# A nanobody against a Stachybotrys velvet domain

The target is a velvet domain-containing protein from the fungus Stachybotrys.

Target sequence: MPSASIVRQPPHRAPLNAPMSPQPSVELRVRNSQANAYYFCMAVLVDVHGQVIDKGLAGDNMPGGVAGRRSGNRTPITFEFVDLEVGVVCHCAIRIDIYLMDQTGSNLVAQVTTRDIEVCNN

Starting nanobody: QVQLQESGGGLVQPGGSLRLSCAASGDISDVYAMGWYRQAPGHQRELVAVKFKGPYRFYTESVKGRFTISRDNARKMVYLQMNSLKPEDTAVYYCNAEAIRRYSPPNEVYNYWGQGTQVTVSS

Co-folded model of the target and the binder:
Amino acid sequence: MPSASIVRQPPHRAPLNAPMSPQPSVELRVRNSQANAYYFCMAVLVDVHGQVIDKGLAGDNMPGGVAGRRSGNRTPITFEFVDLEVGVVCHCAIRIDIYLMDQTGSNLVAQVTTRDIEVCNN
Amino acid sequence: QVQLQESGGGLVQPGGSLRLSCAASGDISDVYAMGWYRQAPGHQRELVAVKFKGPYRFYTESVKGRFTISRDNARKMVYLQMNSLKPEDTAVYYCNAEAIRRYSPPNEVYNYWGQGTQVTVSS
Repeated sequence: MPSASIVRQPPHRAPLNAPMSPQPSVELRVRNSQANAYYFCMAVLVDVHGQVIDKGLAGDNMPGGVAGRRSGNRTPITFEFVDLEVGVVCHCAIRIDIYLMDQTGSNLVAQVTTRDIEVCNN
Repeated sequence: QVQLQESGGGLVQPGGSLRLSCAASGDISDVYAMGWYRQAPGHQRELVAVKFKGPYRFYTESVKGRFTISRDNARKMVYLQMNSLKPEDTAVYYCNAEAIRRYSPPNEVYNYWGQGTQVTVSS
């Protein structure tokens, strides 16, 4: 099973309708034999109960993965977000769902959730 | 509800070209990718090409350099230009739209399919 982790957390407090700083970053570690596959992720905003806040994120929420230098029998695949904004006042988190695209289609391979974010009016 | 309508299949000689078209209707707001799969008799359906929202495209290895996927967002159309066709490309080609239903774990990938259009490459 590949394993995923948040390697850069979003801020504890984020502005409404403006890019958060820092932007989150996620790493998926895969077997070296699986490193040439195409990975992408989808970020969604979730509330304190884990329920999706529909259309609560703006910006590019579906970056592709970039393979890094292998380490032992594993290769890190990194997903970088660059311009995410939260469009609602909330106490929330970002769930990142990671997919492998293969000849049968998209397959969910991991999910991770950031720390909580308080989004306030500016 | 997304509905997909394919066109452009047919019989062609090896080395020939075909252009498949797919028209989408309905609410595509949850659709993150549109593309083409194919299924030959006795085989599982396989991904051929997909166009993601952003600039990214994916092609299965056997079609790289020969097939080109493109999208007309204004008309909700996706196209597959197939050049240098080989007998091995013979299959029913299905337009596909993938959406992710994100409202509760686990996520559900949800697929919309067209009816299929036959492509036959024979000498």

The site is a strand surface bearing target F40, M42, V44, Y99 and M101, with polar R95, D97 and S106 alongside. Loops contribute target Y38, V52, D60, M62 and residues 102–105.

All structures and effects here are model predictions, untested by experiment. Both chains are numbered sequentially, without antibody numbering. Swaps are always in the binder, and each candidate is built on the running best and compared with it.

## 1. Y56R/R102L

In CDR2, Y56 grazes target Y38. In CDR3, R102 lies against target M42, V44 and V52 and forms a salt bridge with D54.

Computed binding goes up, and both swaps are kept. R56 pairs with target D60, hydrogen-bonds to the M62 backbone and rests on P63 and G64. L102 retains target M42 and V44. The new ion pair plausibly offsets the lost one, though neither swap is isolated.

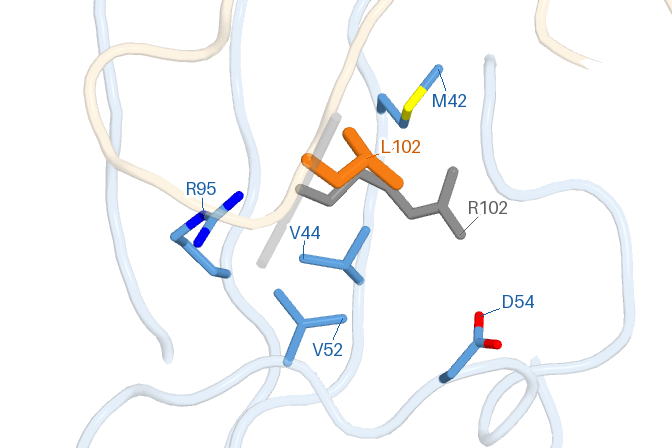
R102L near target M42, V44, V52 and D54, with the old side chain gray, the new one orange and target residues blue. Dashes in these pictures mark polar contacts in a single prediction; the text goes by what most predictions agree on, which may be fewer bonds.

## 2. V50W/L102Y

V50 in CDR2 touches target M101, while L102 covers target M42 and V44.

The predicted effect is negative, and the pair is dropped. W50 still meets only target M101, and Y102 adds V52. The rings may bring more bulk than useful contact.

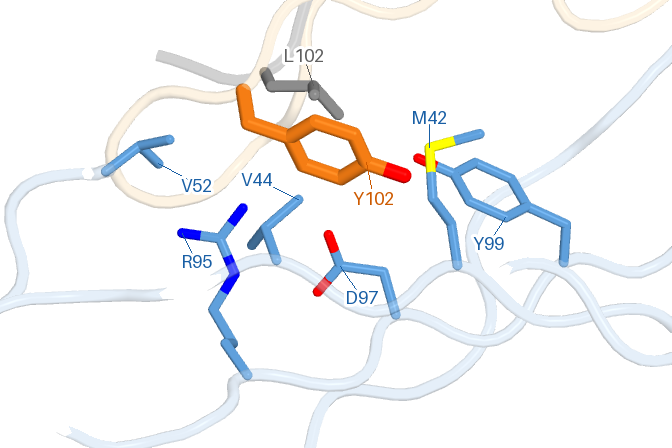
L102Y beside target M42, V44 and V52.

## 3. L102Y/N107F

L102 again starts on target M42 and V44. N107 in CDR3 hydrogen-bonds to target R95, D97 and Y99.

Computed binding is essentially unchanged, so the running best stands. Y102 only skims its neighbours, while F107 leans on target V52 and R95. Nonpolar contact may compensate for the lost hydrogen bonds.

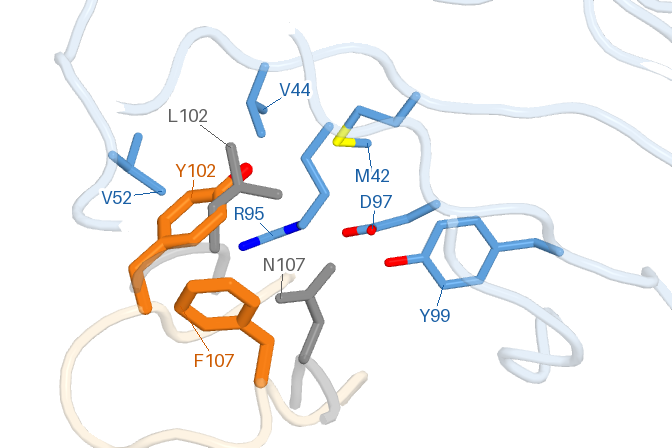
N107F and L102Y among target M42, V44, V52, R95 and D97.

## 4. E98Q/Y103G

Both positions are in CDR3. E98 touches target G105 and hydrogen-bonds to the side chain and backbone of S106; Y103 hydrogen-bonds to target D54.

The predicted effect is neutral, and neither swap is kept. Q98 still bonds to target S106, whose backbone now engages binder N111. The G103 backbone bonds to target R95. These replacement bonds may explain the tie.

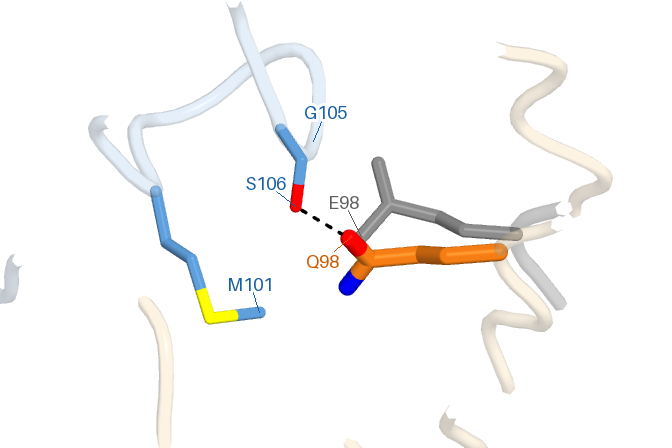
E98Q next to target G105 and S106.

## 5. Y32Q/S104A

Y32 in CDR1 rests on target F40 and M62 and hydrogen-bonds to S106. S104 in CDR3 has no steady partner.

This candidate is predicted to improve binding and becomes the running best. Q32 lies between target M42 and M62, while A104 remains unengaged. Binder P106 gains target D97 and Y99 as binder N107 loses its bonds to them, so a resettled CDR3 may contribute.

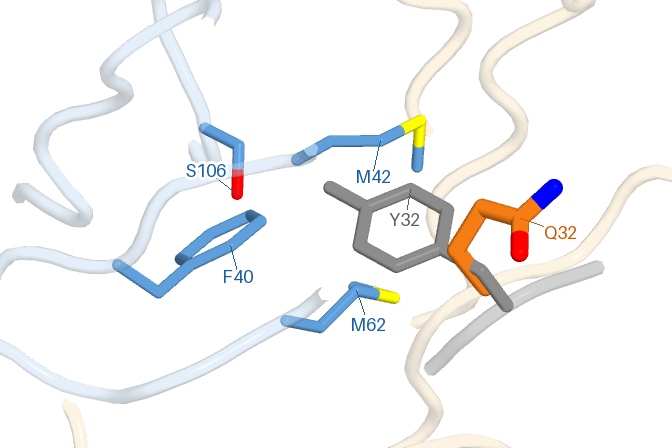
Y32Q with target F40, M42, M62 and S106.

## 6. F58H/N107P

F58 in CDR2 contacts target Y38, and N107 now sits against target L108.

Computed binding rises, and both swaps carry forward. H58 keeps target Y38. P107 meets target D97 and L108, while binder P106 loses its contacts. Proline restricts the backbone and may steady the loop, although its share of the gain is unknown.

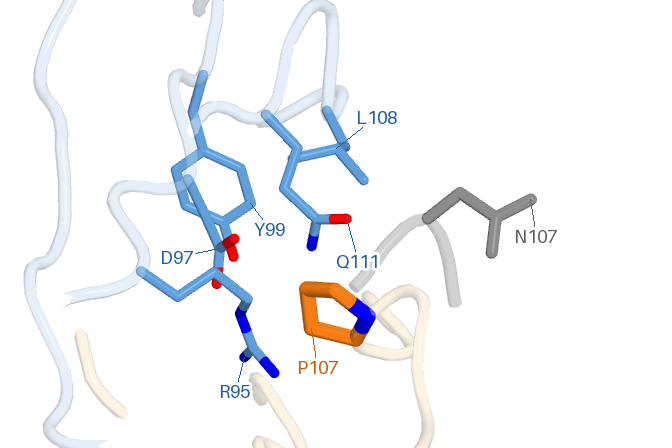
N107P near target D97, Y99 and L108, with the old binder laid onto the new pose.

## 7. Q32W/V109S

Q32 touches target M42 and M62; V109 in CDR3 touches target Y99 and S106.

The pair is predicted to impair binding and is discarded. W32 additionally reaches target F40 and Y99, and S109 bonds to the S106 backbone. However, binder P107 loses target D97 and L108, suggesting that the local gains displace CDR3.

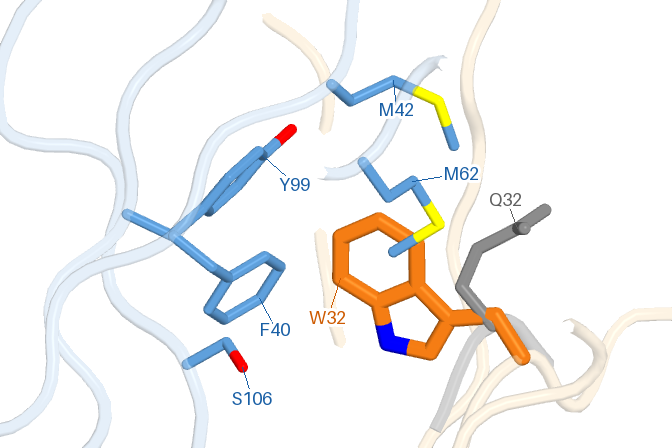
Q32W amid target F40, M42, M62 and Y99.

## 8. I100E/N111Q

In CDR3, I100 sits on target F40 and Y99. N111 touches target G105 and bonds to the S106 backbone.

Computed binding goes down sharply, and the candidate is rejected. E100 hydrogen-bonds to target Y99 but leaves F40 and approaches the negative D97. Q111 makes only glancing contact. Charge repulsion and the cost of stripping water from a carboxylate are likely penalties.

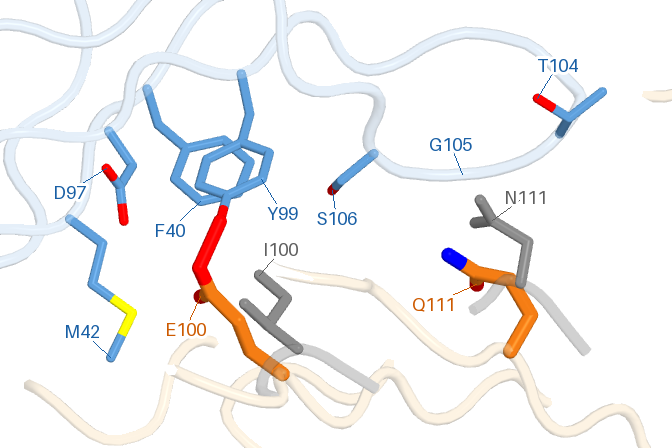
I100E and N111Q with target F40, D97, Y99, G105 and S106.

## 9. A33Y/P105T/P106G

A33 in CDR1 and P105 in CDR3 lack steady contacts, and P106 brushes target L108 and Q111.

The predicted effect is positive, and all three are kept. Y33 lies against target F40 and M101 and hydrogen-bonds to S106, while T105 and G106 contribute little directly. Framework Y37 also engages target D102 and Q103. Filling vacant space with a ring is an appealing explanation, but removing prolines may also help the loop settle.

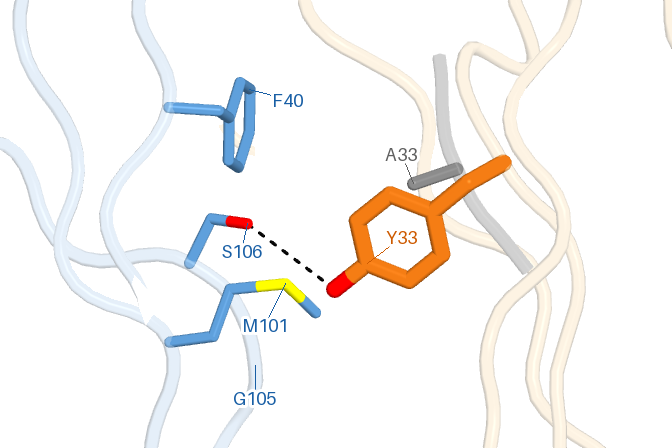
A33Y facing target F40, M101 and S106.

## 10. F52L/L102F

F52 in CDR2 spans target Y38, F40 and M62. L102 contacts target M42, V44 and V52.

Predicted binding falls steeply, so the running best stays. L52 loses target Y38, and F102 finds no new partner. Binder I100 also loses target F40, hinting at a disturbed fit that either swap could cause.

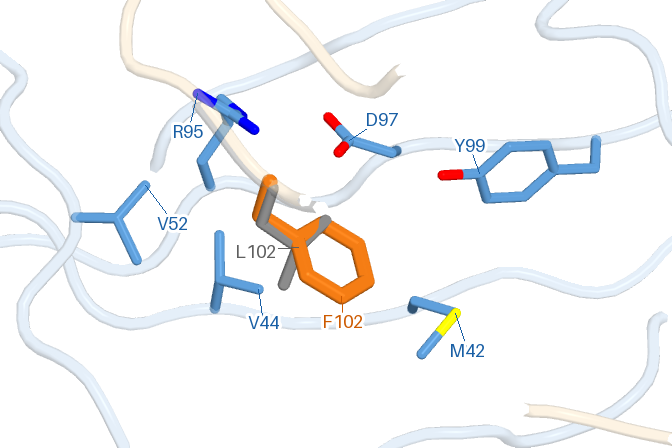
L102F against target M42, V44 and V52.

## 11. Q32D/V50M/P107K

Q32 touches target M42 and M62, V50 touches target M101, and P107 touches target D97, Y99 and L108.

The predicted effect is strongly negative, and the swaps are dropped. D32 puts a charge between the methionines, M50 adds target Y38, and K107 forms no salt bridge with target D97. Binder Y33 loses its hydrogen bond. Unpaired charges on nonpolar surface may be costly.

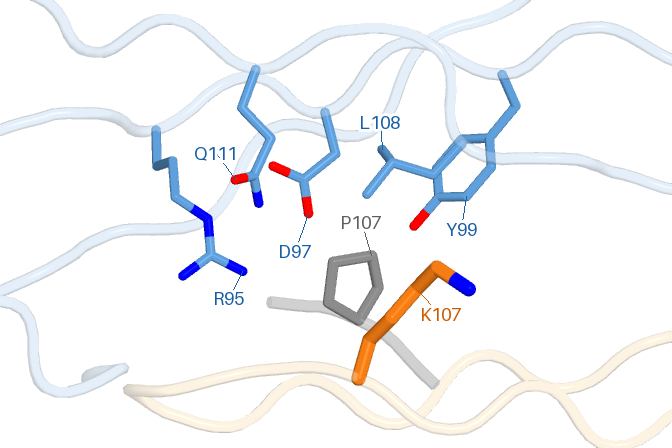
P107K near target D97, Y99 and L108.

## 12. L102N

L102 lies across target M42, V44 and V52.

This single swap is predicted to improve binding and is kept. N102 retains only target V44, so the contacts do not explain the gain. A small polar side chain may simply fit this spot more easily.

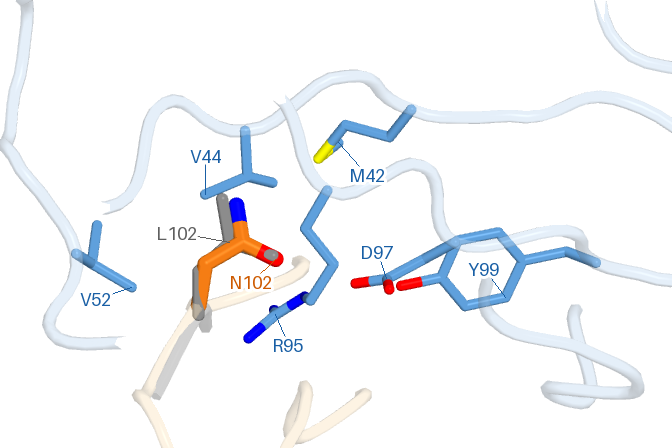
L102N beside target M42, V44 and V52.

## 13. A104L/P107T

A104 now touches target Q51, while P107 rests on target D97, Y99 and L108.

Computed binding drops a long way, and neither swap survives. L104 exchanges its contact for a backbone bond to target R95, and T107 merely grazes target L108. Losing proline's snug fit is a plausible cause.

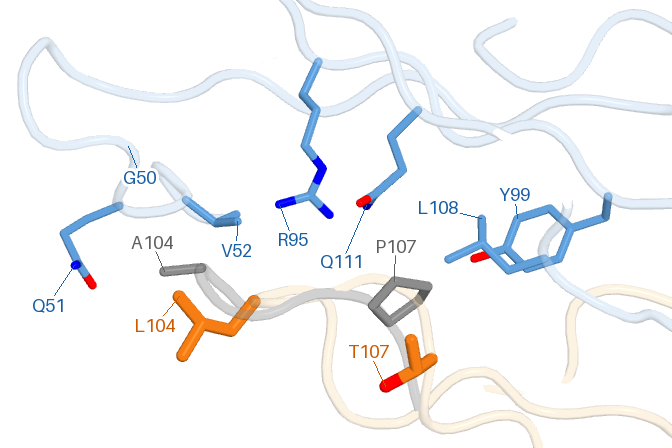
P107T and A104L with target Q51, R95, Y99 and L108.

## 14. I100L/G106S

I100 bridges target F40, M42 and Y99; G106 lightly touches target R95 and Q111.

The candidate is predicted to impair binding severely and is set aside. L100 loses target F40, S106 of the binder has no steady partner, and binder P107 leaves target Y99. Isoleucine's branching, glycine's backbone freedom or both may matter.

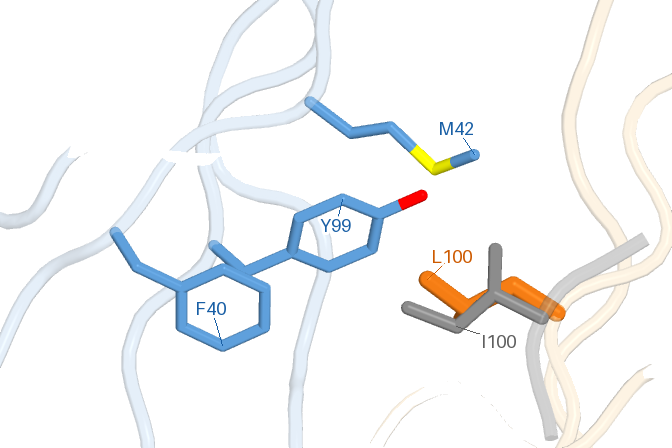
I100L over target F40, M42 and Y99.

## 15. Y33R/G106L

Y33 contacts target F40 and M101 and bonds to target S106. G106 skims target R95 and Q111.

The predicted effect is large and negative, leaving the running best in place. R33 keeps only target M101, and L106 makes little contact. CDR3 gains backbone bonds on balance, but these apparently cannot offset the lost ring or glycine.

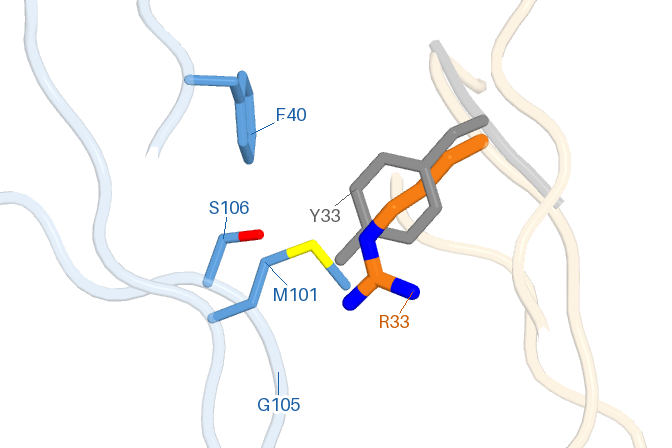
Y33R near target F40, M101 and S106.

## 16. Y33F/F52S/V109I

Y33 engages target F40, M101 and S106; F52 covers target Y38, F40 and M62; V109 brushes target Y99 and S106.

Computed binding holds about level, and the swaps are not kept. F33 lacks the hydrogen bond but adds target M62, S52 loses steady contact, and I109 settles on target Y99. Neither the hydroxyl at 33 nor the ring at 52 seems indispensable, perhaps because the new contacts compensate.

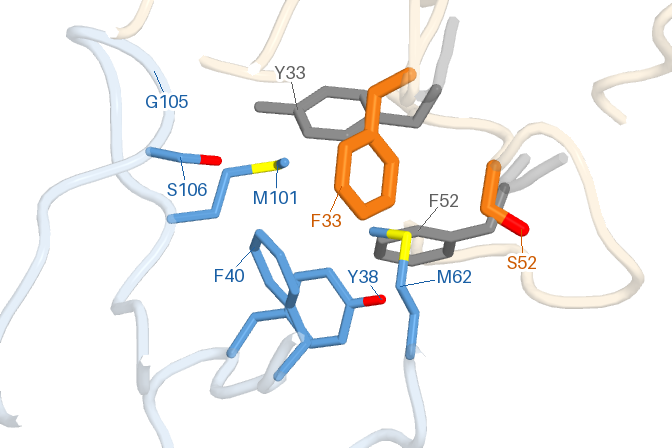
Y33F and F52S with target Y38, F40, M62 and M101.

## What the target asks of a binder

The best design is candidate 12, predicted to bind far better than the start, with a confidently modelled interface. It carries Y32Q/A33Y/Y56R/F58H/R102N/S104A/P105T/P106G/N107P.

Final sequence: QVQLQESGGGLVQPGGSLRLSCAASGDISDVQYMGWYRQAPGHQRELVAVKFKGPRRHYTESVKGRFTISRDNARKMVYLQMNSLKPEDTAVYYCNAEAIRNYATGPEVYNYWGQGTQVTVSS

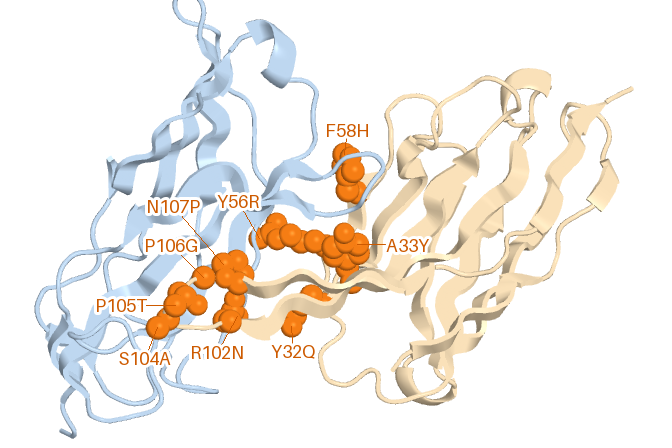
The final complex, with the target pale blue, the binder pale orange and side chains differing from the start as orange spheres.

The predictions favor a nonpolar centre: an aromatic ring at binder 33 over target F40 and M101, isoleucine at 100 across target F40, M42 and Y99, and proline at 107 against target D97, Y99 and L108. Binder F52 and H58 cover target Y38, though F52 appears replaceable in some combinations.

Around this centre, they favor arginine at binder 56 for target D60, glutamine at 32, asparagine at 102 and glycine at 106. Binder E98 bonds to target S106, where glutamine also seems tolerated, and framework Y37 and R45 hold the backbone of target D102 and Q103.

The models discourage charges at binder 32, 33, 100 and 107 and tryptophan at 32 or 50, and aromatic rings at 102 show no predicted benefit. Only L102N is tested alone, so the other preferences are inferred from combinations. That swap also shows that predicted binding can improve while contact shrinks.